Q: The target is a DUF2513 domain-containing protein from Pseudomonas: MERSPDLLASILHYCVTGTSDWTLNMSVSELYNNLSVDKQQEWPEYLVAGHVWLLADAGFIEVESNGSVIVRVTWNGYEYLDGVKKRKALLNNPFLAHG

The starting antibody Fv, numbered sequentially along each chain: VH: QVQLQESGPGLVKPSETLSLTCTVSGGSIGEIDYDWGWIRQPPGKGLEWIGSIDYDGNTNYNPSLKSRVTISVDTSKNQFSLKMNSMTAADTAVYYCARLSEYYDSSGRDRLVTIFDYWGQGTLVTVSS VL: QSALTQPPSVSGAPGQRVAISCTGSSANIGAGNDVHWYQQLPRTAPKLLIYGTSRRASGVPDRFSGSQSGTSASLVITGLQPEDEADYFCQSLDYSLEARVFGTGTKVTVL

Structure prediction before any mutation:
């Protein structure tokens, strides 16, 4: 099983944008069901679950003790996602990076 | 299947503003990996990129149209929109909405490149007095 | 003058090979920008066919192939079939126009 940086970013992004609260009740099933159908084929639900574990292991999210529900995004999780967003903003206008 | 559907008026008077909406189904417009764009095709002619927007509202417009174009996103309705001011007969075209997806260029540049991977069916907009 | 120029039409009999050129400049293809190809069947929306110059989109048969060299790119269809009759558009980035630009389009006719 290889890590997918895109799936890590997608999970964090959904957690950050899916609520107006600092605390979450975010299940693996909810994350999976909110992917587009072509992404659901690329990332089956067990792969989403595995990447939730990886994010928790990296200290980017906190999960409840059984590992099935995300309860918050950590400071390091926000910093990682902000870095992804900064890179995407640069790529959103490819004409600034020509050289 | 991800699906995009254009909606809006098929007839616009000269000098008026075109307003189109694209509704997305089978996926969330708020997904971080995708941009959302508009392309047009005059009848019997080629394609012209109008612009794109991401979930966060960052836009990229074709400079030839930028002064007349506004693209916006409404994540709560899973929609994005095009407004184009000062319409003329030259703006008569089929207008498409499309998803821009990324692929990783593993060449020596290590960059993300975008392509139009899903298109709406298109809506004809006629500018006529 | 279009940034990416294509022949207006090409034709071939079933089973034959056709090639569609996409001629650009140092501002687009010649800058090392990838070339993408879209197929537009009659009265339908364009559909992604080739991306990243040579990568086939999902479900595209291997009789479609793409390449680029210098300031030009090529789409090749081998084993031409009646359902390949369509308009084909190349697309790339153009740094001079600061835009995503499409080619002028090529109608493929199956004889």
């Amino acid at each position: 099983m290889e890590r997918s940086p895109d799936l890590l970013a997608s999970i964090l992004h959904y957690c950050v944008t899916g609520t107006s609260d600092w605390t979450l009740n975010m299940s693996v099933s909810e994350l999976y069901n909110n992917l587009s159908v072509d992404k659901q084929q690329e990332w089956p639900e067990y792969l989403v679950a595995g990447h939730v574990w990886l994010l928790a292991d990296a200290g980017f999210i906190e999960v409840e003790s059984n590992g099935s529900v995300i309860v918050r995004v950590t400071w390091n999780g926000y910093e990682y996602l902000d870095g992804v967003k900064k890179r995407k903003a640069l790529l959103n206008n490819p004409f600034l990076a020509h050289g | 299947q991800v699906q995009l559907q254009e909606s809006g008026p098929g007839l616009v008077k000269p000098s008026e503003t075109l307003s189109l909406t694209c509704t997305v189904s089978g996926g969330s417009i708020g997904e971080i990996d995708y941009d959302w764009g508009w392309i047009r095709q005059p009848p019997g002619k080629g394609l012209e990129w109008i612009g794109s927007i991401d979930y966060d509202g960052n836009t990229n417009y074709n400079p030839s149209l930028k002064s007349r174009v506004t693209i916006s996103v409404d994540t709560s309705k899973n929609q994005f929109s095009l407004k184009m001011n000062s319409m003329t007969a030259a703006d008569t075209a089929v207008y498409y909405c499309a998803r821009l997806s990324e692929y990783y260029d593993s060449s020596g540049r290590d960059r993300l490149v975008t392509i139009f991977d899903y298109w709406g069916q298109g809506t004809l907009v006629t500018v006529s007095s | 003058q279009s940034a990416l120029t294509q022949p207006p039409s090409v034709s071939g009999a079933p089973g034959q090979r056709v090639a569609i050129s996409c001629t650009g400049s140092s501002a687009n293809i010649g800058a090392g920008n990838d070339v993408h190809w879209y197929q537009q069947l009659p009265r339908t929306a364009p559909k992604l066919l080739i991306y990243g110059t040579s990568r086939r989109a999902s479900g595209v048969p291997d009789r479609f192939s793409g390449s680029q060299s210098g300031t030009s790119a090529s789409l090749v269809i081998t084993g031409l079939q009646p359902e390949d009759e369509a308009d084909y558009f190349c697309q790339s980035l153009d740094y001079s126009l600061e835009a995503r630009v499409f080619g002028t389009g090529t109608k493929v006719t199956v004889l």

A: The structures are computed, and every effect on binding is a prediction from a modelled interface, not a measurement.

Q: Light Glu98 rests against target Phe95. What does mutating glutamate 98 to phenylalanine do?

A: Predicted binding is reduced. The mutant has no reliable pose, so contacts cannot explain why.

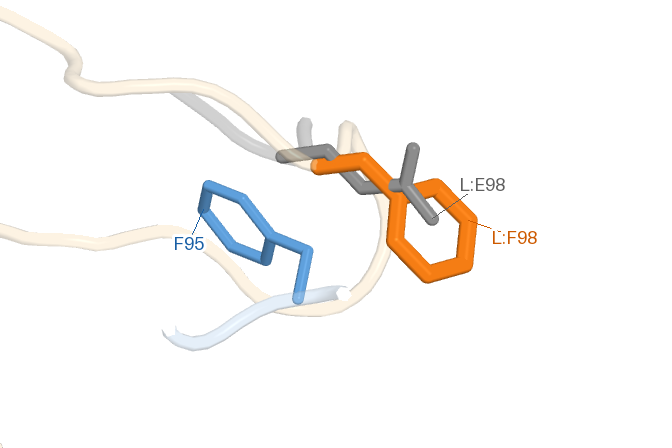
Light glutamate 98 to phenylalanine near target Phe95, with the old side chain gray, the new one orange and the target blue. In every panel, a dashed line is a polar contact in that particular model; a bond that most other predictions lack is treated as absent in the text.

Q: What about combining heavy aspartate 35 to tyrosine, glutamate 102 to asparagine and serine 106 to tyrosine with light tyrosine 95 to phenylalanine?

A: Heavy Asp35 grazes target Asn92, heavy Glu102 forms a salt bridge with target Lys88, heavy Ser106 has no stable contact, and light Tyr95 lies against target Phe95 and His98. The modelled interface improves, making this the running best.

Heavy Tyr35 hydrogen-bonds to the target's Lys88 backbone and packs against its Asn92. Heavy Asn102 gives up the salt bridge, heavy Tyr106 stays unengaged, and light Phe95 keeps the same partners. The tyrosine at 35 plausibly helps, but this mutant cannot separate the contributions.

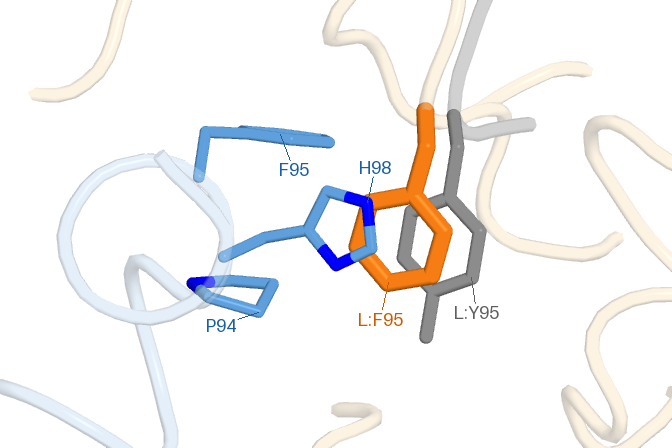
Light tyrosine 95 to phenylalanine, with target Pro94, Phe95 and His98.

Q: Heavy Asp33, in CDR-H1, pairs with target Lys88 but sits near target Asp6. How does aspartate 33 to asparagine fare?

A: It is computed to be favorable and joins the running best. Heavy Asn33 hydrogen-bonds to the target's Ser10, Lys88 and Asp6 backbone. The neutral amide probably removes the repulsion between like charges while preserving a polar fit.

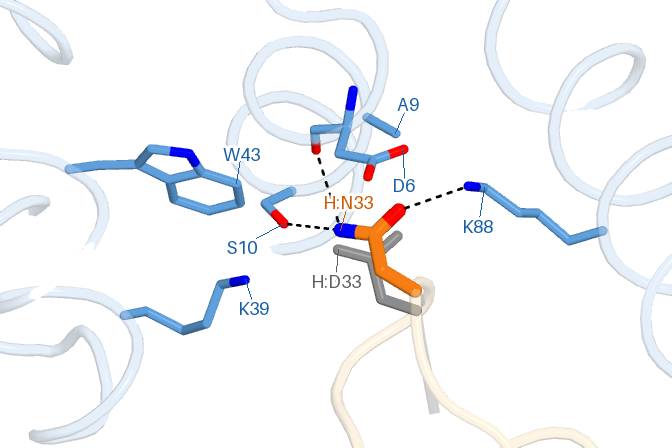
Heavy aspartate 33 to asparagine, with target Asp6, Ser10, Lys88 and their neighbors.

Q: Next door, heavy Tyr34 packs against and hydrogen-bonds to target Lys39. What about tyrosine 34 to arginine?

A: This mutant is much less likely to bind, by the model, and no dependable pose emerges. Placing a positive charge beside the lysine is a possible cause.

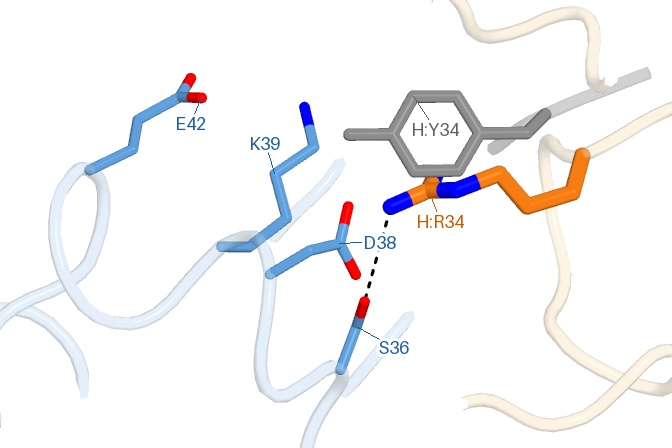
Heavy tyrosine 34 to arginine, with target Ser36, Asp38, Lys39 and Glu42.

Q: In CDR-H3, heavy Asp110 only brushes target Arg87 and Leu91. And aspartate 110 to glycine?

A: The modelled interface deteriorates. The glycine makes no lasting contact, and heavy Thr114 comes away from target Leu91. The aspartate may help position the loop.

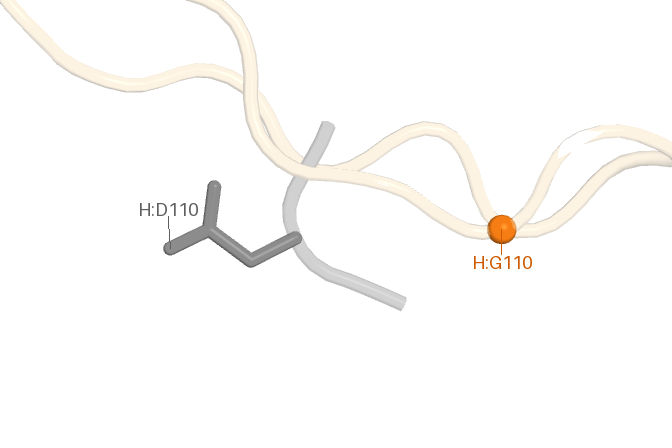
Heavy aspartate 110 to glycine, with the old binder laid onto the new pose and no target residue close enough to draw.

Q: Suppose heavy asparagine 33 and asparagine 102 both go to tyrosine, along with light phenylalanine 95 to tyrosine and arginine 100 to lysine?

A: Heavy Asn33 bonds to target Asp6, Ser10 and Lys88, and heavy Asn102 touches target Leu91. Light Phe95 meets target Phe95 and His98, while light Arg100 hydrogen-bonds to the target backbone at Leu91 and Asn92. Predicted binding is greatly reduced.

Heavy Tyr33 trades its hydrogen bonds for packing, though heavy Tyr102 bonds to target Asp6 and Lys88. Light Tyr95 loses target His98, and light Lys100 holds nothing steadily. The lost bonds could matter, but no single mutation can be blamed.

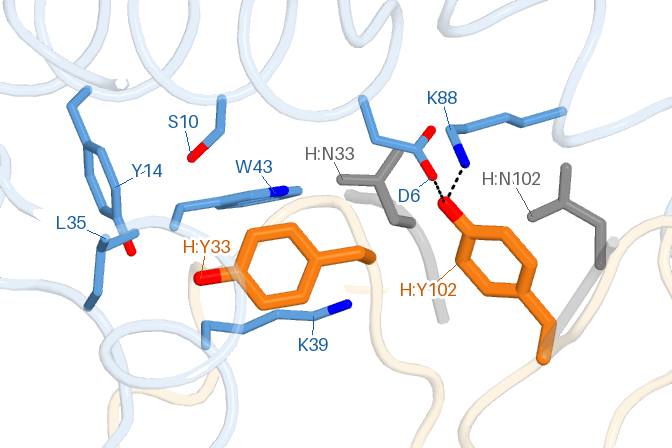
Heavy asparagines 33 and 102 to tyrosine, with target residues including Asp6, Ser10, Lys39, Trp43 and Lys88.

Q: What about light arginine 100 to tyrosine alone, where CDR-L3 bonds to that target backbone?

A: It is computed to be strongly unfavorable. The tyrosine merely skims target Pro94 and Phe95, and heavy Tyr35, Asn102 and Thr114 all lose target Leu91. Arginine's long reach and multiple hydrogen-bond donors seem to secure this stretch in a way that neither tyrosine nor lysine reproduces.

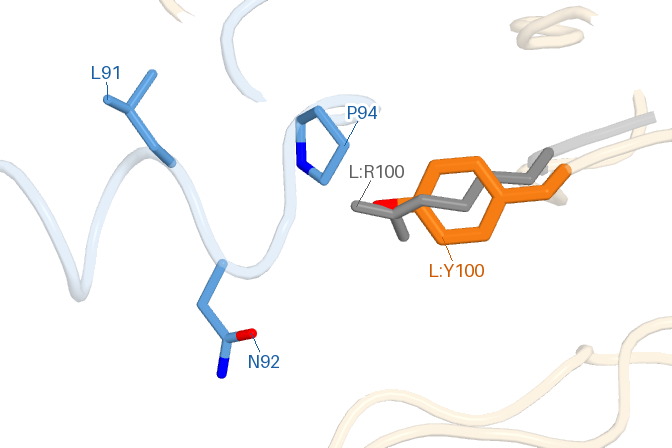
Light arginine 100 to tyrosine, with target Leu91, Asn92 and Pro94.

Q: Heavy Gly30 makes only glancing contact with target His13. What comes of glycine 30 to tyrosine?

A: Predicted binding is improved, and the mutation is carried forward. Heavy Tyr30 lies against target His13 and Thr17 and bonds to His13 through its backbone, while heavy Glu31 gains a hydrogen bond to target Tyr14. The ring probably covers helix surface that glycine leaves bare.

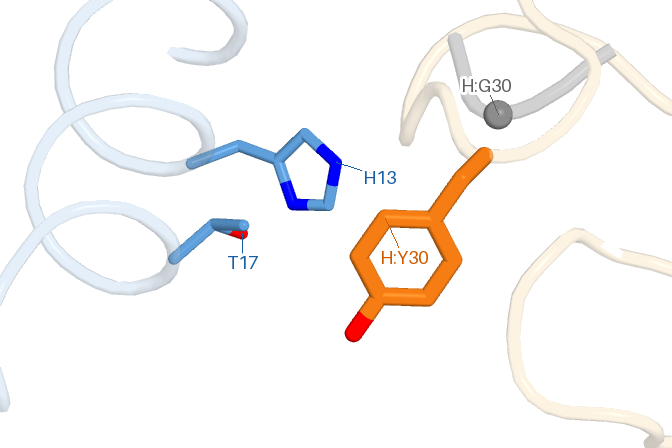
Heavy glycine 30 to tyrosine, with target His13 and Thr17.

Q: Heavy Arg111 has no consistent partner on the target. How about arginine 111 to aspartate?

A: The model makes this mutant less likely to bind. The aspartate scarcely reaches target Leu91, and heavy Leu112 loses target Arg87. Reversing the charge may shift the loop, though the contacts say little.

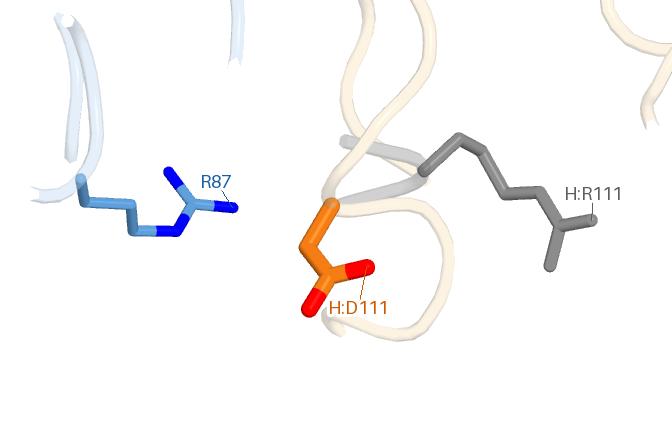
Heavy arginine 111 to aspartate, with target Arg87.

Q: In the running best, heavy Leu112 leans on target Arg87. What does leucine 112 to threonine do?

A: Predicted binding is about the same, so leucine stays. The threonine touches target Leu91 instead, while heavy Tyr104 lets go of target Pro5 and Asp6. Gains and losses may offset each other.

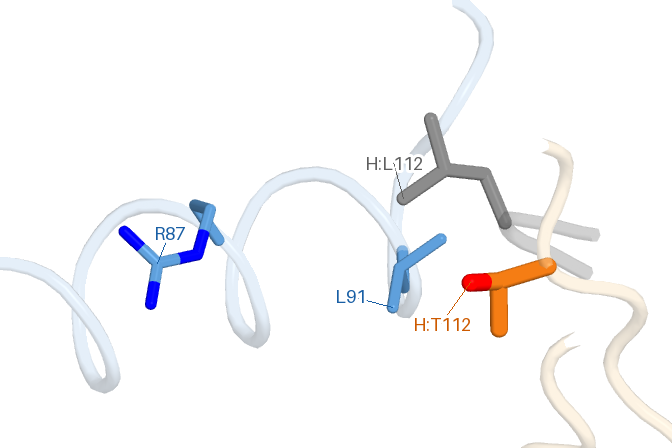
Heavy leucine 112 to threonine, with target Arg87 and Leu91.

Q: Heavy Thr114 sits against target Leu91. And threonine 114 to proline?

A: The change is computed to be unfavorable. Proline keeps that contact, but heavy Tyr35 loses target Leu91 and heavy Asp110 comes near the like-charged target Asp6. Proline's constrained backbone may reshape CDR-H3.

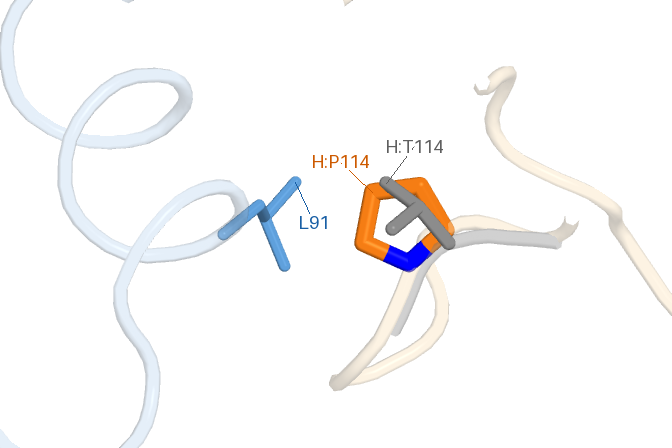
Heavy threonine 114 to proline, with target Leu91.

Q: Consider heavy asparagine 33 to leucine, aspartate 110 to tryptophan and threonine 114 to tryptophan, plus light phenylalanine 95 to asparagine.

A: Beforehand, heavy Asn33 bonds to target Asp6, Ser10 and Lys88, heavy Asp110 now has a salt bridge to target Arg87, and heavy Thr114 touches target Leu91. Light Phe95 contacts target Phe95 and His98. The modelled interface deteriorates sharply.

Heavy Leu33 and both tryptophans find surfaces to pack against, but the hydrogen bonds and salt bridge at those positions disappear, and light Asn95 loses target His98. Hydrophobic bulk seems a poor substitute for polar pairing here, though the individual effects are unresolved.

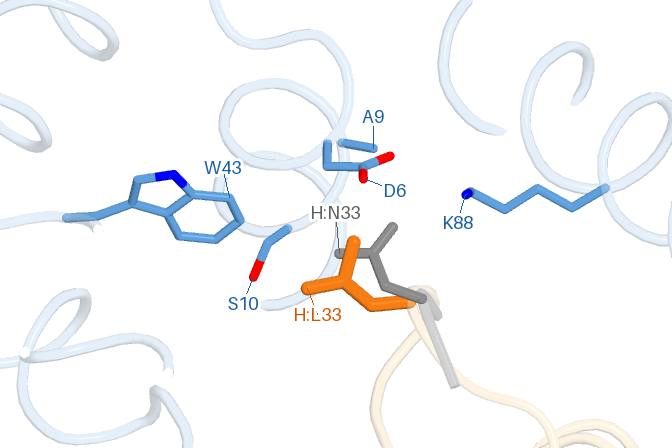
Heavy asparagine 33 to leucine, with target Asp6, Ala9, Ser10, Trp43 and Lys88.

Q: What about heavy serine 52 to isoleucine, tyrosine 104 to arginine and threonine 114 to isoleucine, with light leucine 93 to arginine?

A: Heavy Ser52 hydrogen-bonds to target Asn92, heavy Tyr104 touches target Pro5 and bonds to target Asp6, heavy Thr114 meets target Leu91, and light Leu93 meets target Pro94. The combination is far less likely to bind, by the model.

Heavy Arg104 forms a salt bridge with target Asp6, and heavy Ile114 retains target Leu91. However, heavy Ile52 loses its hydrogen bond and light Arg93 hardly reaches target Pro94. These losses may outweigh the new charge pair, but none is isolated.

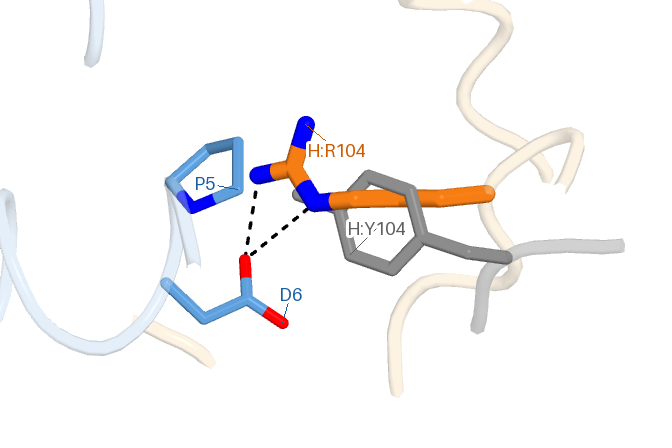
Heavy tyrosine 104 to arginine, with target Pro5 and Asp6.

Q: How does heavy threonine 114 to serine fare at that contact with target Leu91?

A: Predicted binding is reduced. Serine has no steady contact, and heavy Tyr35 again loses target Leu91. Threonine's methyl group probably supplies the packing, though the proline mutant suggests that contact alone is insufficient.

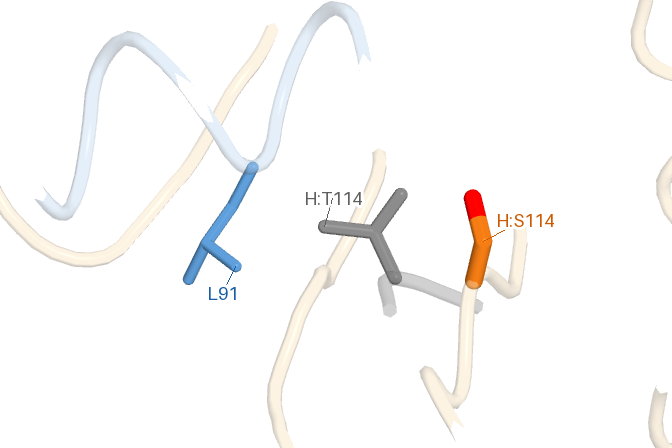
Heavy threonine 114 to serine, with target Leu91.

Q: Heavy Asp110 pairs with target Arg87. What about aspartate 110 to tyrosine?

A: The modelled interface deteriorates. The ring lies against target Arg87 and Leu91, but the salt bridge goes, as does heavy Leu112's contact with that arginine. Taken with the glycine mutant, this suggests an acidic side chain suits this part of the loop.

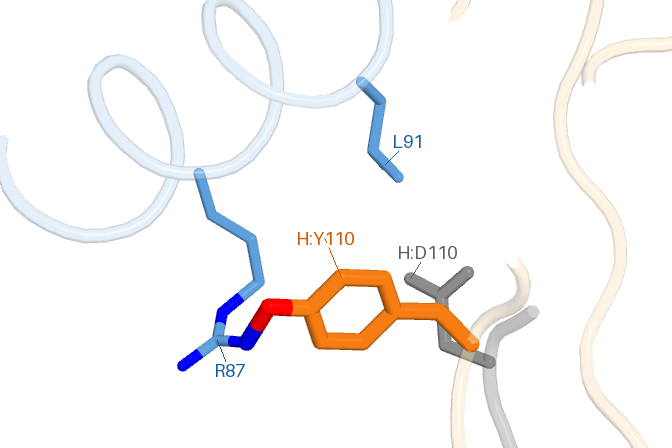
Heavy aspartate 110 to tyrosine, with target Arg87 and Leu91.

Q: Heavy Tyr35 spans target Lys88, Leu91 and Asn92 and bonds to the Lys88 backbone. And tyrosine 35 to asparagine?

A: It is computed to be highly unfavorable. Asparagine keeps only target Asn92. Like the original aspartate, it is probably too short to cover this patch and reach the backbone, which supports a role for the tyrosine in the earlier combined gain.

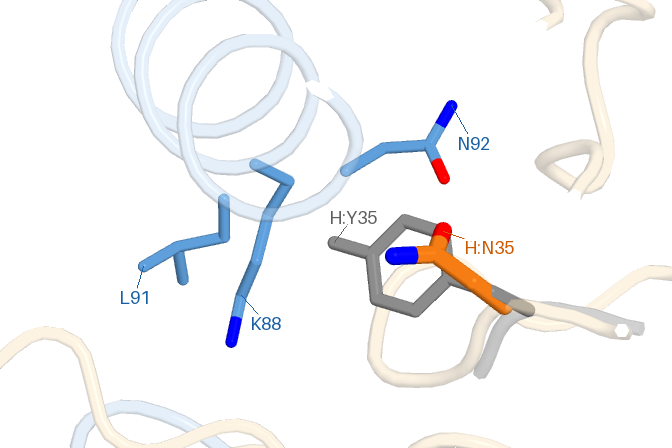
Heavy tyrosine 35 to asparagine, with target Lys88, Leu91 and Asn92.

Q: Heavy Tyr34 now hydrogen-bonds to target Ser36 and rests on target Lys39. What does tyrosine 34 to aspartate do?

A: The mutant is more likely to bind, by the model, and becomes the running best. Heavy Asp34 forms a salt bridge with target Lys39, although heavy Asn33 loses its bond to target Ser10. Charge complementarity would explain both this result and the opposite one with arginine.

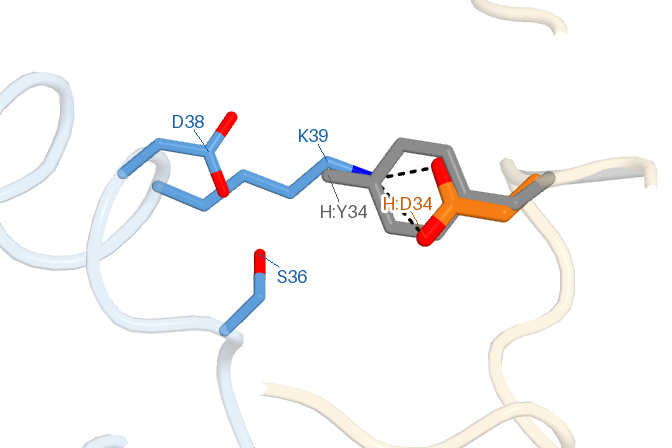
Heavy tyrosine 34 to aspartate, with target Ser36, Asp38 and Lys39.

Q: Which design is best overall?

A: That mutant, whose predicted binding is greatly improved over the start. It carries heavy Tyr30, Asn33, Asp34, Tyr35, Asn102 and Tyr106, plus light Phe95: VH: QVQLQESGPGLVKPSETLSLTCTVSGGSIYEINDYWGWIRQPPGKGLEWIGSIDYDGNTNYNPSLKSRVTISVDTSKNQFSLKMNSMTAADTAVYYCARLSNYYDYSGRDRLVTIFDYWGQGTLVTVSS VL: QSALTQPPSVSGAPGQRVAISCTGSSANIGAGNDVHWYQQLPRTAPKLLIYGTSRRASGVPDRFSGSQSGTSASLVITGLQPEDEADYFCQSLDFSLEARVFGTGTKVTVL

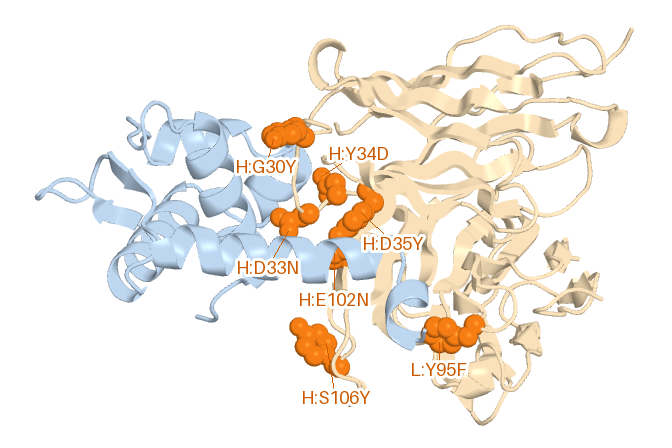
The final complex, with the target pale blue, the binder pale orange and side chains that differ from the start as orange spheres.

Q: What does this target want from a binder?

A: The predictions favor a closely matched heavy CDR-H1: an aromatic at 30 over target His13 and Thr17, a neutral amide at 33 between target Asp6 and Lys88, an acid at 34 facing target Lys39, and tyrosine at 35 across target Lys88, Leu91 and Asn92.

They also favor light Arg100 bonding to the target backbone, heavy Thr114 against target Leu91, and light Glu98 beside target Phe95. Heavy Asp110 and Arg111 appear worth keeping despite lacking steady contacts in the final model, whereas heavy 112 tolerates threonine.

They argue against a negative charge at heavy 33, a positive one at heavy 34, shortening heavy 35 or 114, and stiffening 114 with proline. Trading hydrogen bonds or salt bridges for bulk alone is also disfavored, though that evidence comes partly from combined mutations.